Reading a binder surface on RepC: which side chains does it favor?

The binder covers a surface built from several helices and the loops that join them. This patch is mixed in character: arginines bring positive charge, a tyrosine offers a broad aromatic face, methionine, leucine and valine form greasy spots, and a turn rich in small and polar residues exposes its backbone. The target is the replication initiation protein RepC from Rhizobium, possibly a single domain of it; RepC proteins start the copying of plasmids. The binder is a minibinder of 72 residues, with a loop at its start followed by three helices. All structures and outcomes here are computed by a model, not measured.

Target sequence: MPDDDIVNVSLPLLRSALVHLSQMVPEVFDHWAVFRSSGGLLCRLCYVNPQVYQEAVEVLGQDLAIVALALTAERNADGSVLNPGGYLRELINRRRQGTLRLSRSLFGMASSIRKVH

Starting binder sequence: EEEEEDEFDLAEYFEEKREGLNEDTKEEFKREVRIMKRAFDLRIKRLGDPKRLTKRQREQYEAFQEAEEFLQ

Predicted complex (target, then binder):
């Protein structure tokens, strides 16, 4: 079960942290209902086998799974992840071990995006 | 029986979508191809070398070209 990891994840945070997805498909972050239904599209955008995402939904629950998938797609798009299917499986494994910290990752990404002037 | 790891095959996906098209689904397929091509192009521009695509990237590029020609 997600503990407090998702409670602070908002659509504005997701837009701020996931800048490449926001450029490619901004409408995904318009409403949580749209975001929750975007798993198929996001899998295709980062070439993740939908069966891996289905496992994510089973282990993480729908809301944490779609956030994990969006993070995977973003990191694939920005080049930090070359094997997105493997990355998503690692997030699933971290959840099984109780070490998954998605909100912390998202806040870190949002902070690092702020323009330096 | 063990299952091998499946990777997403873009060309097979587009072929299946083309085979299932009708007037109601053609615009959605066109939109999807546009979105995925934009994501592919941004990835190559940011991370890759458009003059030196990997084998996987070349296969994906060809799948996009085929889908775009079909949708002309």
């Amino acid at each position: 079960m997600p503990d407090d990891d998702i409670v602070n994840v908002s659509l504005p945070l997701l837009r701020s942290a996931l800048v490449h997805l926001s450029q490619m498909v901004p409408e995904v972050f318009d409403h949580w209902a749209v975001f929750r239904s975007s798993g198929g599209l996001l899998c295709r955008l980062c070439y993740v086998n939908p069966q891996v995402y289905q496992e994510a939904v089973e282990v993480l629950g729908q809301d944490l799974a779609i956030v994990a998938l969006a993070l995977t797609a973003e990191r694939n798009a920005d080049g930090s992840v070359l094997n997105p299917g493997g990355y998503l499986r690692e997030l699933i494994n971290r959840r099984r071990q109780g070490t998954l910290r998605l909100s912390r990752s998202l806040f870190g990404m949002a902070s690092s995006i702020r323009k330096v002037h | 029986e063990e299952e091998e790891e499946d990777e997403f095959d873009l060309a097979e996906y587009f072929e299946e979508k083309r085979e299932g098209l009708n007037e109601d689904t053609k615009e959605e397929f066109k939109r999807e191809v546009r979105i995925m091509k934009r994501a592919f192009d941004l990835r190559i521009k940011r991370l890759g070398d458009p003059k030196r695509l990997t084998k996987r990237q070349r296969e994906q590029y060809e799948a996009f070209q085929e889908a775009e020609e079909f949708l002309q």

In the starting model, the binder's Phe8 and Tyr13 sit against the target's Arg44, and Phe8, Leu10 and Gln60 rest on its Tyr47. Helix 2 supplies most of the rest: Glu32 forms a salt bridge with Arg44, Ile35 and Ala39 cover Val25 and Met24, and Arg43 and Arg46 hydrogen-bond to Asn76 and His20. Each design below changes the working design, meaning the best one so far.

What happens when F64Y adds a hydroxyl group to an aromatic ring on helix 3? In the working design, the binder's Phe64 only grazes the target's Tyr47.

Result: There is no clear predicted change, and the working design stays as it is. Tyr64 keeps no lasting contact with the target. The likely reason is that this position sits at the margin, so its polarity matters little.

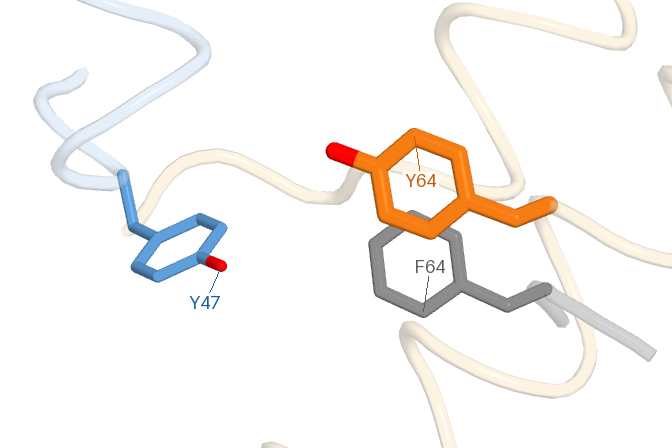
Close-up of F64Y, with the old side chain gray, the new one orange and the target's Tyr47 blue. Throughout, dashed lines are the polar contacts of just the one model drawn; the text counts only contacts that most of the models share.

How does helix 2 respond to four replacements at once: E32R, A39E, R43Q and R46K? Before the change, Glu32 pairs with the target's Arg44, Ala39 rests on Met24, Arg43 hydrogen-bonds to Asn76, and Arg46 hydrogen-bonds to His20.

Result: Predicted affinity decreases, and the design is set aside. The model does not place this complex reliably enough for its new contacts to be read. E32R would set positive charge against positive Arg44, a plausible source of trouble, but the four replacements are not separated.

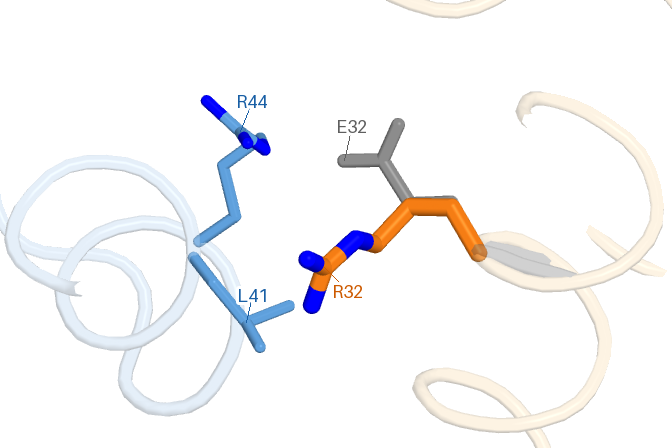
Close-up of E32R, the variant laid onto the earlier design's pose, with the target's Leu41 and Arg44.

Can a greasy side chain stand in for a polar one on helix 3? The replacement is Q60I, and Gln60 lies against the target's Tyr47.

Result: The prediction barely moves, so the working design is kept. Ile60 rests on the same tyrosine. Presumably the ring accepts either side chain as a neighbor, which would explain the even outcome.

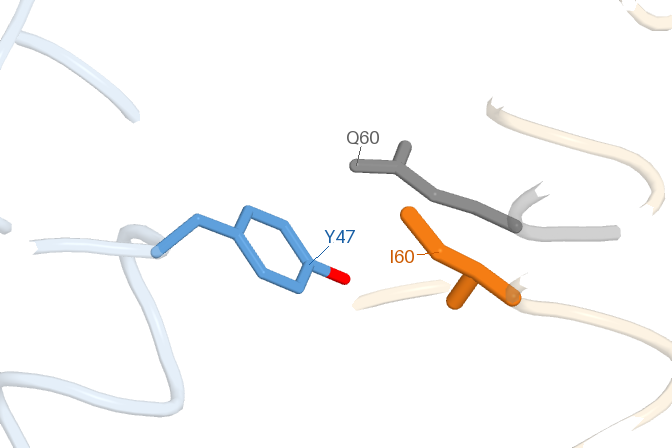
Close-up of Q60I, with the target's Tyr47.

What do I35S, F40V, R46M and L47I do together on helix 2? Ile35 covers the target's Val25, Phe40 brushes Tyr47, Arg46 hydrogen-bonds to His20, and Leu47 sits against Asp78 and Gly79.

Result: A predicted loss, and the working design does not change. The new contacts cannot be read with confidence. I35S swaps a greasy side chain for a small polar one beside a valine, which may contribute, though nothing here isolates it.

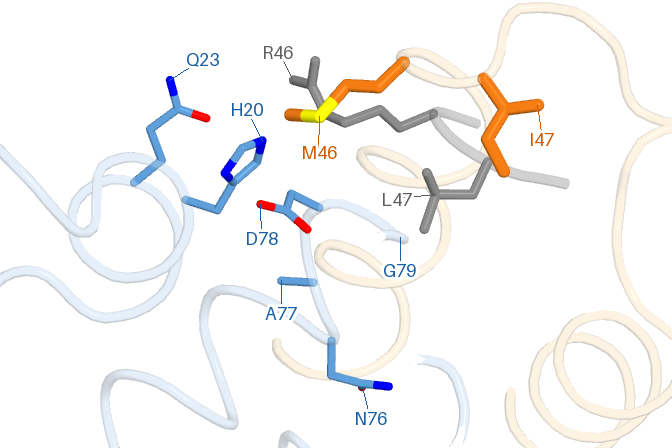
Close-up of R46M and L47I, with the target's His20, Gln23, Asn76, Ala77, Asp78 and Gly79.

Does the shape of a greasy side chain matter at position 36 of helix 2? M36L replaces a methionine that rests on the target's Arg44.

Result: Predicted affinity increases, and M36L is carried forward. Leu36 still covers Arg44 and now reaches Leu45 as well. The added contact between two greasy side chains is the probable reason, and as the only replacement made, M36L accounts for the gain.

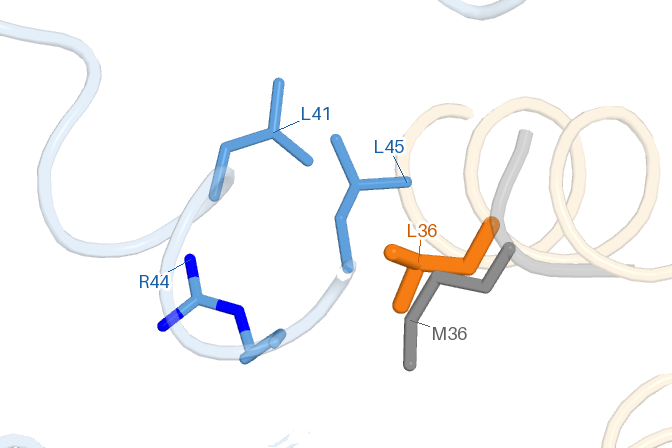
Close-up of M36L, with the target's Leu41, Arg44 and Leu45.

Near the start of the binder, what follows from D6F in the loop and L10K on helix 1? Asp6 forms a salt bridge with the target's Arg89, while Leu10 lightly touches Tyr47.

Result: This pair brings a predicted loss and is not kept. Phe6 settles on Tyr47 and Val48, and Lys10 makes slight contact with Arg44 and Tyr47. Elsewhere, Leu36 gains Leu41, and Arg46 hydrogen-bonds to the backbone of Ala77. These additions do not make up the difference, perhaps because the charge pairing with Arg89 is gone; the share of each replacement is unknown.

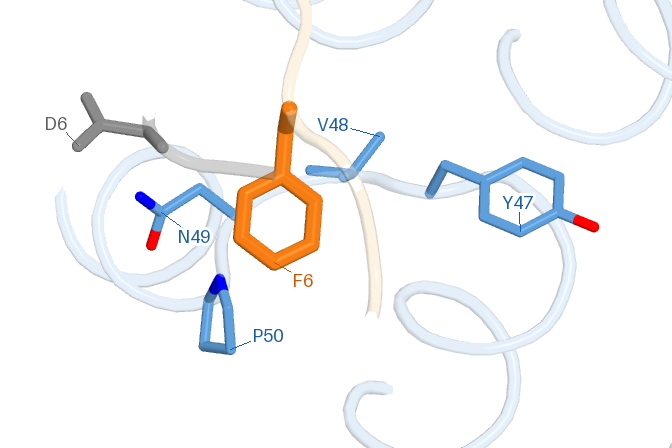
Close-up of D6F, the old binder laid onto the new pose, with the target's Tyr47, Val48, Asn49 and Pro50.

What if position 60 carries a long, charged side chain? Q60R acts on the same Gln60, which still lies against the target's Tyr47.

Result: A predicted gain, and Arg60 joins the working design. It rests on Tyr47 just as glutamine does, so the listed contacts do not explain the improvement. The replacement stands alone, however, so the gain belongs to it.

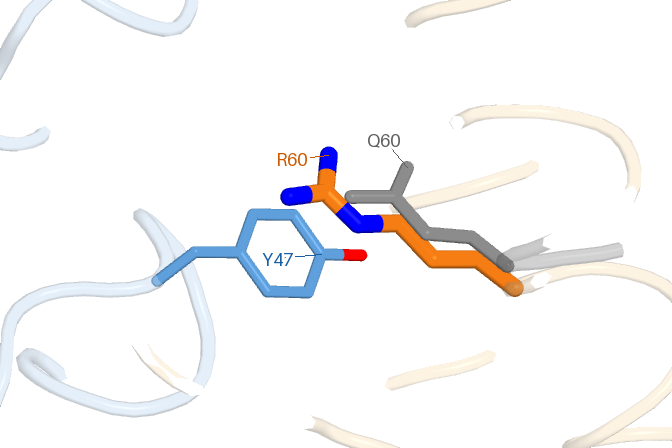
Close-up of Q60R, with the target's Tyr47.

Is the charge of Arg46 needed? R46Q removes it from helix 2, where the arginine hydrogen-bonds to the target's His20 and Gln23 and rests on His20.

Result: Predicted affinity stays about level, and the arginine is retained. Gln46 keeps a hydrogen bond to His20, and the binder's Arg31 gains a salt bridge with the target's Glu27. It seems a polar, uncharged side chain can serve here, since the bond to His20 survives.

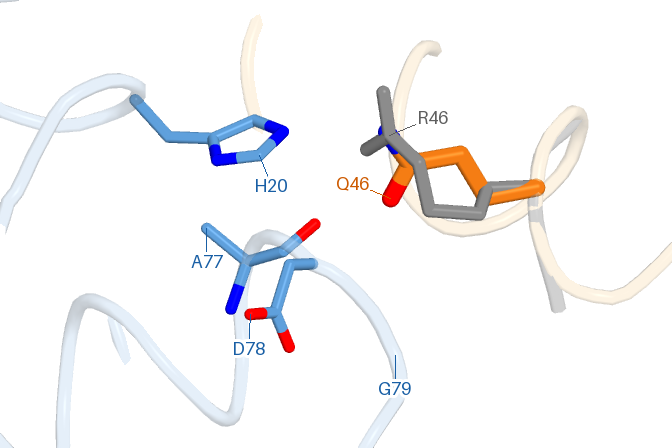
Close-up of R46Q, the old binder laid onto the new pose, with the target's His20, Ala77, Asp78 and Gly79.

How does the interface take E32L, L42F, R46M and R60H in one design? Glu32 pairs with the target's Arg44, Leu42 covers Gln23 and Met24, Arg46 bonds to His20 and Gln23, and Arg60 lies on Tyr47.

Result: A large predicted loss, so the working design stands. The modelled pose is too uncertain to show what the new side chains touch. E32L removes the negative charge facing Arg44, a reasonable suspect, but blame cannot be divided among the four.

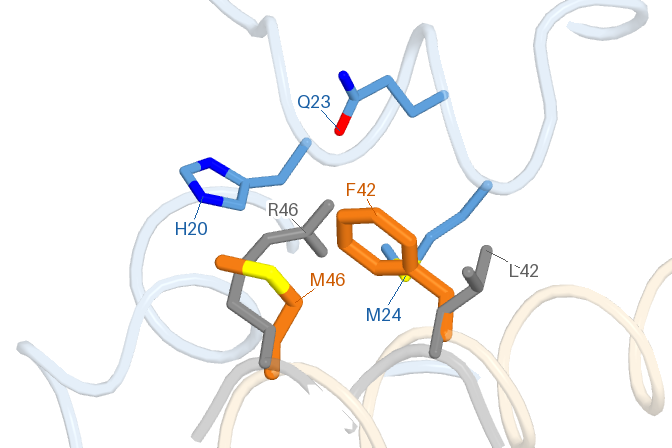
Close-up of L42F and R46M, with the target's His20, Gln23 and Met24.

What is the effect of F8H, L36Q, A39I and R43D combined? Phe8 in the loop covers the target's Arg44, Tyr47 and Val48 and shares a backbone-to-backbone hydrogen bond with Tyr47. On helix 2, Leu36 rests on Arg44 and Leu45, Ala39 on Met24, and Arg43 hydrogen-bonds to the side chain and backbone of Asn76.

Result: Predicted affinity falls sharply, and none of the four is adopted. No new contact can be read reliably. Two of the replacements put polar side chains where greasy ones had been, which may weaken the fit, but the design does not show which change costs most.

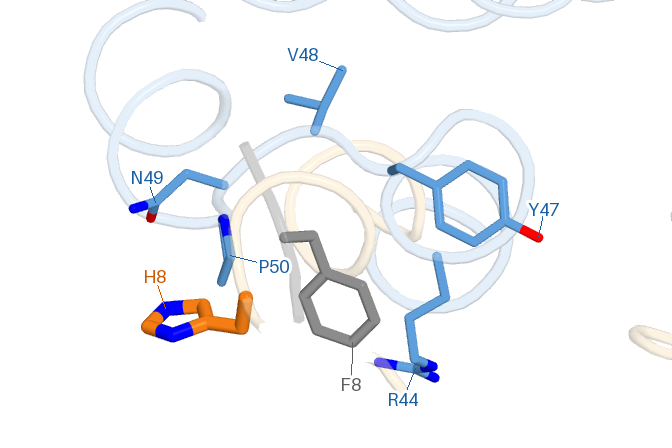
Close-up of F8H, the variant laid onto the earlier design's pose, with the target's Arg44, Tyr47, Val48, Asn49 and Pro50.

Can helix 2 give up two arginines, through R38Q and R46A? Arg38 hydrogen-bonds to the backbone of the target's Met24 and forms a salt bridge with Glu27; Arg46 bonds to His20 and Gln23.

Result: The model predicts a gain, and both replacements enter the working design. Gln38 now rests on Met24, and Ala46 only skims Ala77, Asp78 and Gly79. Around them, the binder's Arg31 forms a salt bridge with the target's Glu27, Leu42 covers His20, and Arg43 bonds to the backbone of Val81. These new contacts may repay what the two arginines gave, but the replacements are not tested apart.

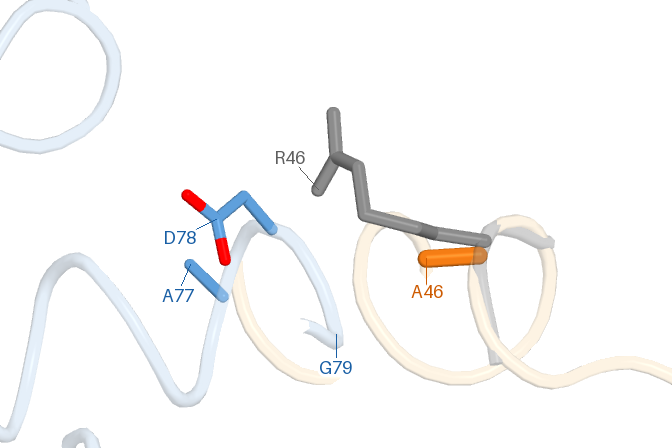
Close-up of R46A, the old binder laid onto the new pose, with the target's Ala77, Asp78 and Gly79.

What comes of E5D in the loop with E32Q, R43Y and A46D on helix 2? Glu5 brushes the target's Asn49. Glu32 covers Leu41 and Arg44 and forms a salt bridge with the latter. Arg43 hydrogen-bonds to Asn76 and to the backbone of Asn76, Val81 and Leu82, and Ala46 lightly touches Ala77, Asp78 and Gly79.

Result: A steep predicted loss, and the working design is unchanged. The backbone of Asp5 now hydrogen-bonds to Asn49, and Asp6 contacts Val52, Gly85 and Arg89. Gln32 keeps a hydrogen bond to Arg44 without the charge, Tyr43 merely grazes Ala77, and Asp46 lies near His117. Gln38 and Leu42 lose their contacts with Met24 and His20. The vanished hydrogen bonds of Arg43 are a likely part of the cost, though four changes arrive together.

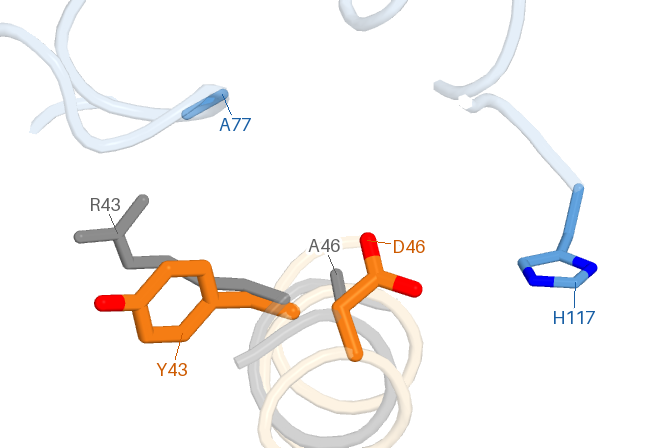
Close-up of R43Y and A46D, the old binder laid onto the new pose, with the target's Ala77 and His117.

Does trimming a greasy side chain slightly, by I35V, alter helix 2? Ile35 rests on the target's Val25.

Result: No clear predicted change follows, and isoleucine remains. Val35 covers the same valine. Both side chains are branched and greasy, so the similar outcome fits their similar chemistry.

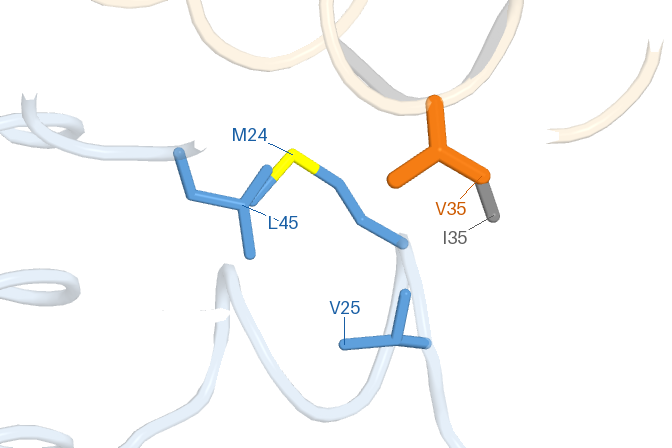
Close-up of I35V, with the target's Met24, Val25 and Leu45.

And if the same position is trimmed further, by I35A, together with F40H? Ile35 again rests on the target's Val25, and Phe40 lightly touches Tyr47.

Result: Predicted affinity decreases, and the pair is dropped. Ala35 makes only faint contact with Met24, Val25 and Leu45, while His40 touches Tyr47 as lightly as phenylalanine did. Arg43 gains a backbone-to-backbone hydrogen bond with Ala77. The smaller greasy surface of alanine is a plausible cause, but F40H cannot be excluded.

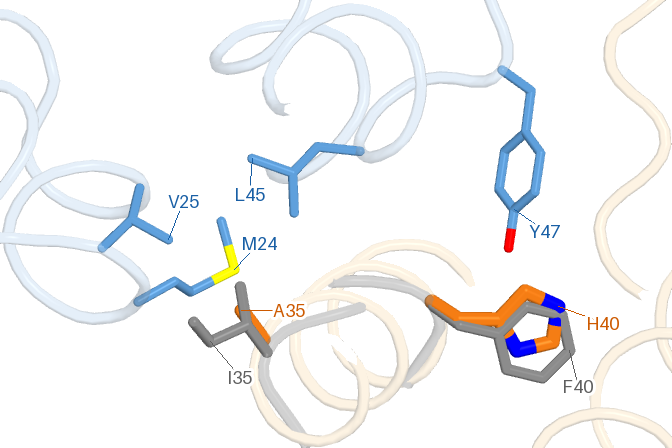
Close-up of I35A and F40H, with the target's Met24, Val25, Leu45 and Tyr47.

What does Arg43 contribute on its own? R43V replaces a side chain that rests on the target's Asn76 and hydrogen-bonds to it, and also bonds to the backbone of Asn76, Val81 and Leu82.

Result: A predicted loss, so arginine stays. Val43 still rests on Asn76 but makes none of those hydrogen bonds. A greasy side chain cannot replace them, which probably explains the drop, and here no other replacement shares the blame.

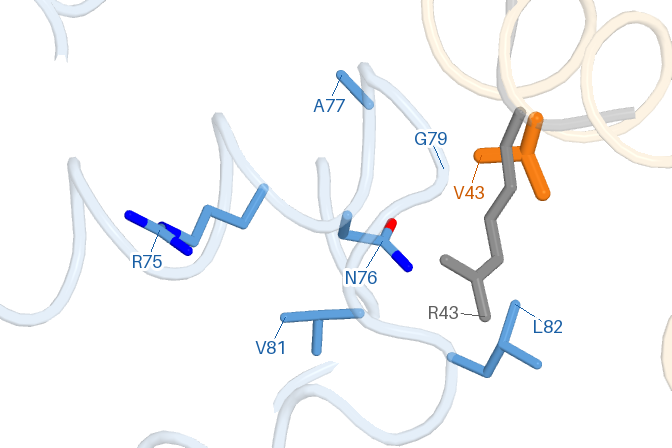
Close-up of R43V, with the target's Arg75, Asn76, Ala77, Gly79, Val81 and Leu82.

How much does the interface depend on having a side chain at position 60? R60G takes it away, leaving helix 3 without the arginine that lies on the target's Tyr47.

Result: The predicted loss is large, and Arg60 is kept. Gly60 scarcely meets Tyr47. Phe40 and Gln57 move onto that tyrosine and Phe8 onto Pro50, yet this does not rescue the prediction. Losing the side chain that covered the ring is the likely reason.

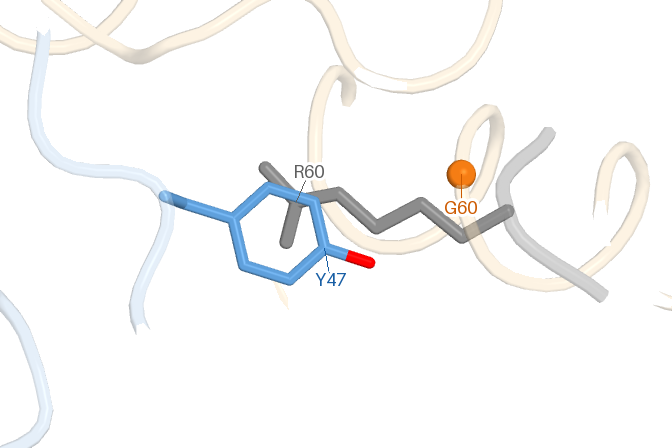
Close-up of R60G, with the target's Tyr47.

Finally, what do E3L, E4G and E5P do in the opening loop, with G20S at helix 1? Glu3 brushes the target's Arg89 and Glu5 brushes Asn49; Glu4 and Gly20 have no lasting contact.

Result: Predicted affinity increases, and all four are carried forward. The backbone of Pro5 hydrogen-bonds to Asn49, while Leu3, Gly4 and Ser20 make no lasting contact. Nearby, Asp6 settles against Val52 and Arg89, and Phe8 against Val48. These loop contacts may account for the gain, but no single replacement can claim it.

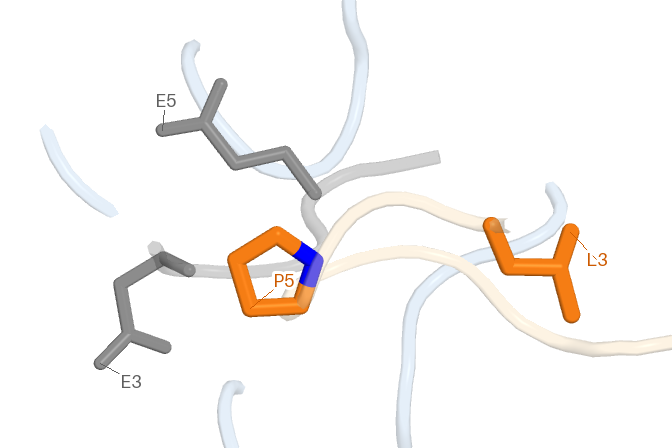
Close-up of E5P and E3L, the old binder laid onto the new pose, with no target residue close enough to be drawn.

This last working design is the best overall, with a large predicted gain over the start. It combines M36L, Q60R, R38Q, R46A, E3L, E4G, E5P and G20S.

Final binder sequence: EELGPDEFDLAEYFEEKRESLNEDTKEEFKREVRILKQAFDLRIKALGDPKRLTKRQRERYEAFQEAEEFLQ

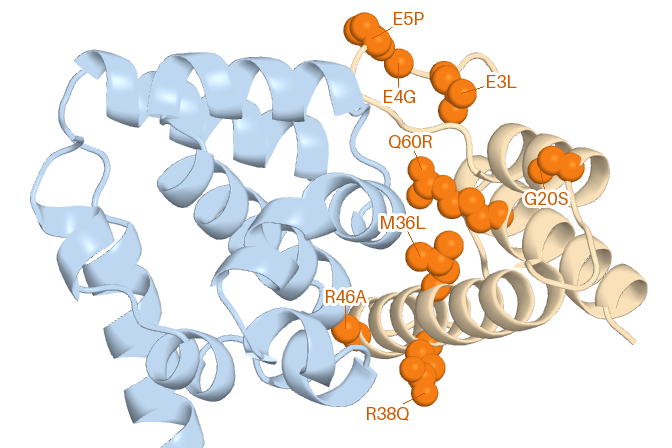
The whole final complex, with the target pale blue, the binder pale orange, and the side chains that differ from the start shown as orange spheres.

What does this target want from a binder? The predictions favor a greasy strip on helix 2 facing Met24, Val25 and Leu45. Leucine is preferred to methionine at position 36, and isoleucine or valine serves at 35; alanine and serine there appear only in losing combinations. Arginine at 43 has the clearest polar role, bonding around Asn76 and the backbone of the nearby turn, and valine alone does not replace it.

Tyr47 wants to be covered. At position 60 arginine is favored, glutamine and isoleucine are usable, and glycine is costly. Phe8 and Leu10 also rest on this tyrosine, and designs that change them lose, though always alongside other replacements.

The target's arginines call for negative charge: Glu32 faces Arg44 and Asp6 faces Arg89. Every design that alters either one loses, but never as a lone replacement, so this advice is well founded in charge and less certain in size. Position 46 is more tolerant: glutamine holds level and alanine belongs to a gaining pair, whereas lysine, methionine and aspartate occur only in losing groups. In the opening loop, proline at 5 is part of a gaining set, but its backbone bond to Asn49 is no guarantee, since Asp5 makes one too in a design that loses. The predictions advise against removing the side chain over Tyr47, giving up the hydrogen bonds of Arg43, or, more tentatively, placing positive or greasy side chains opposite the target's arginines where an acid now sits.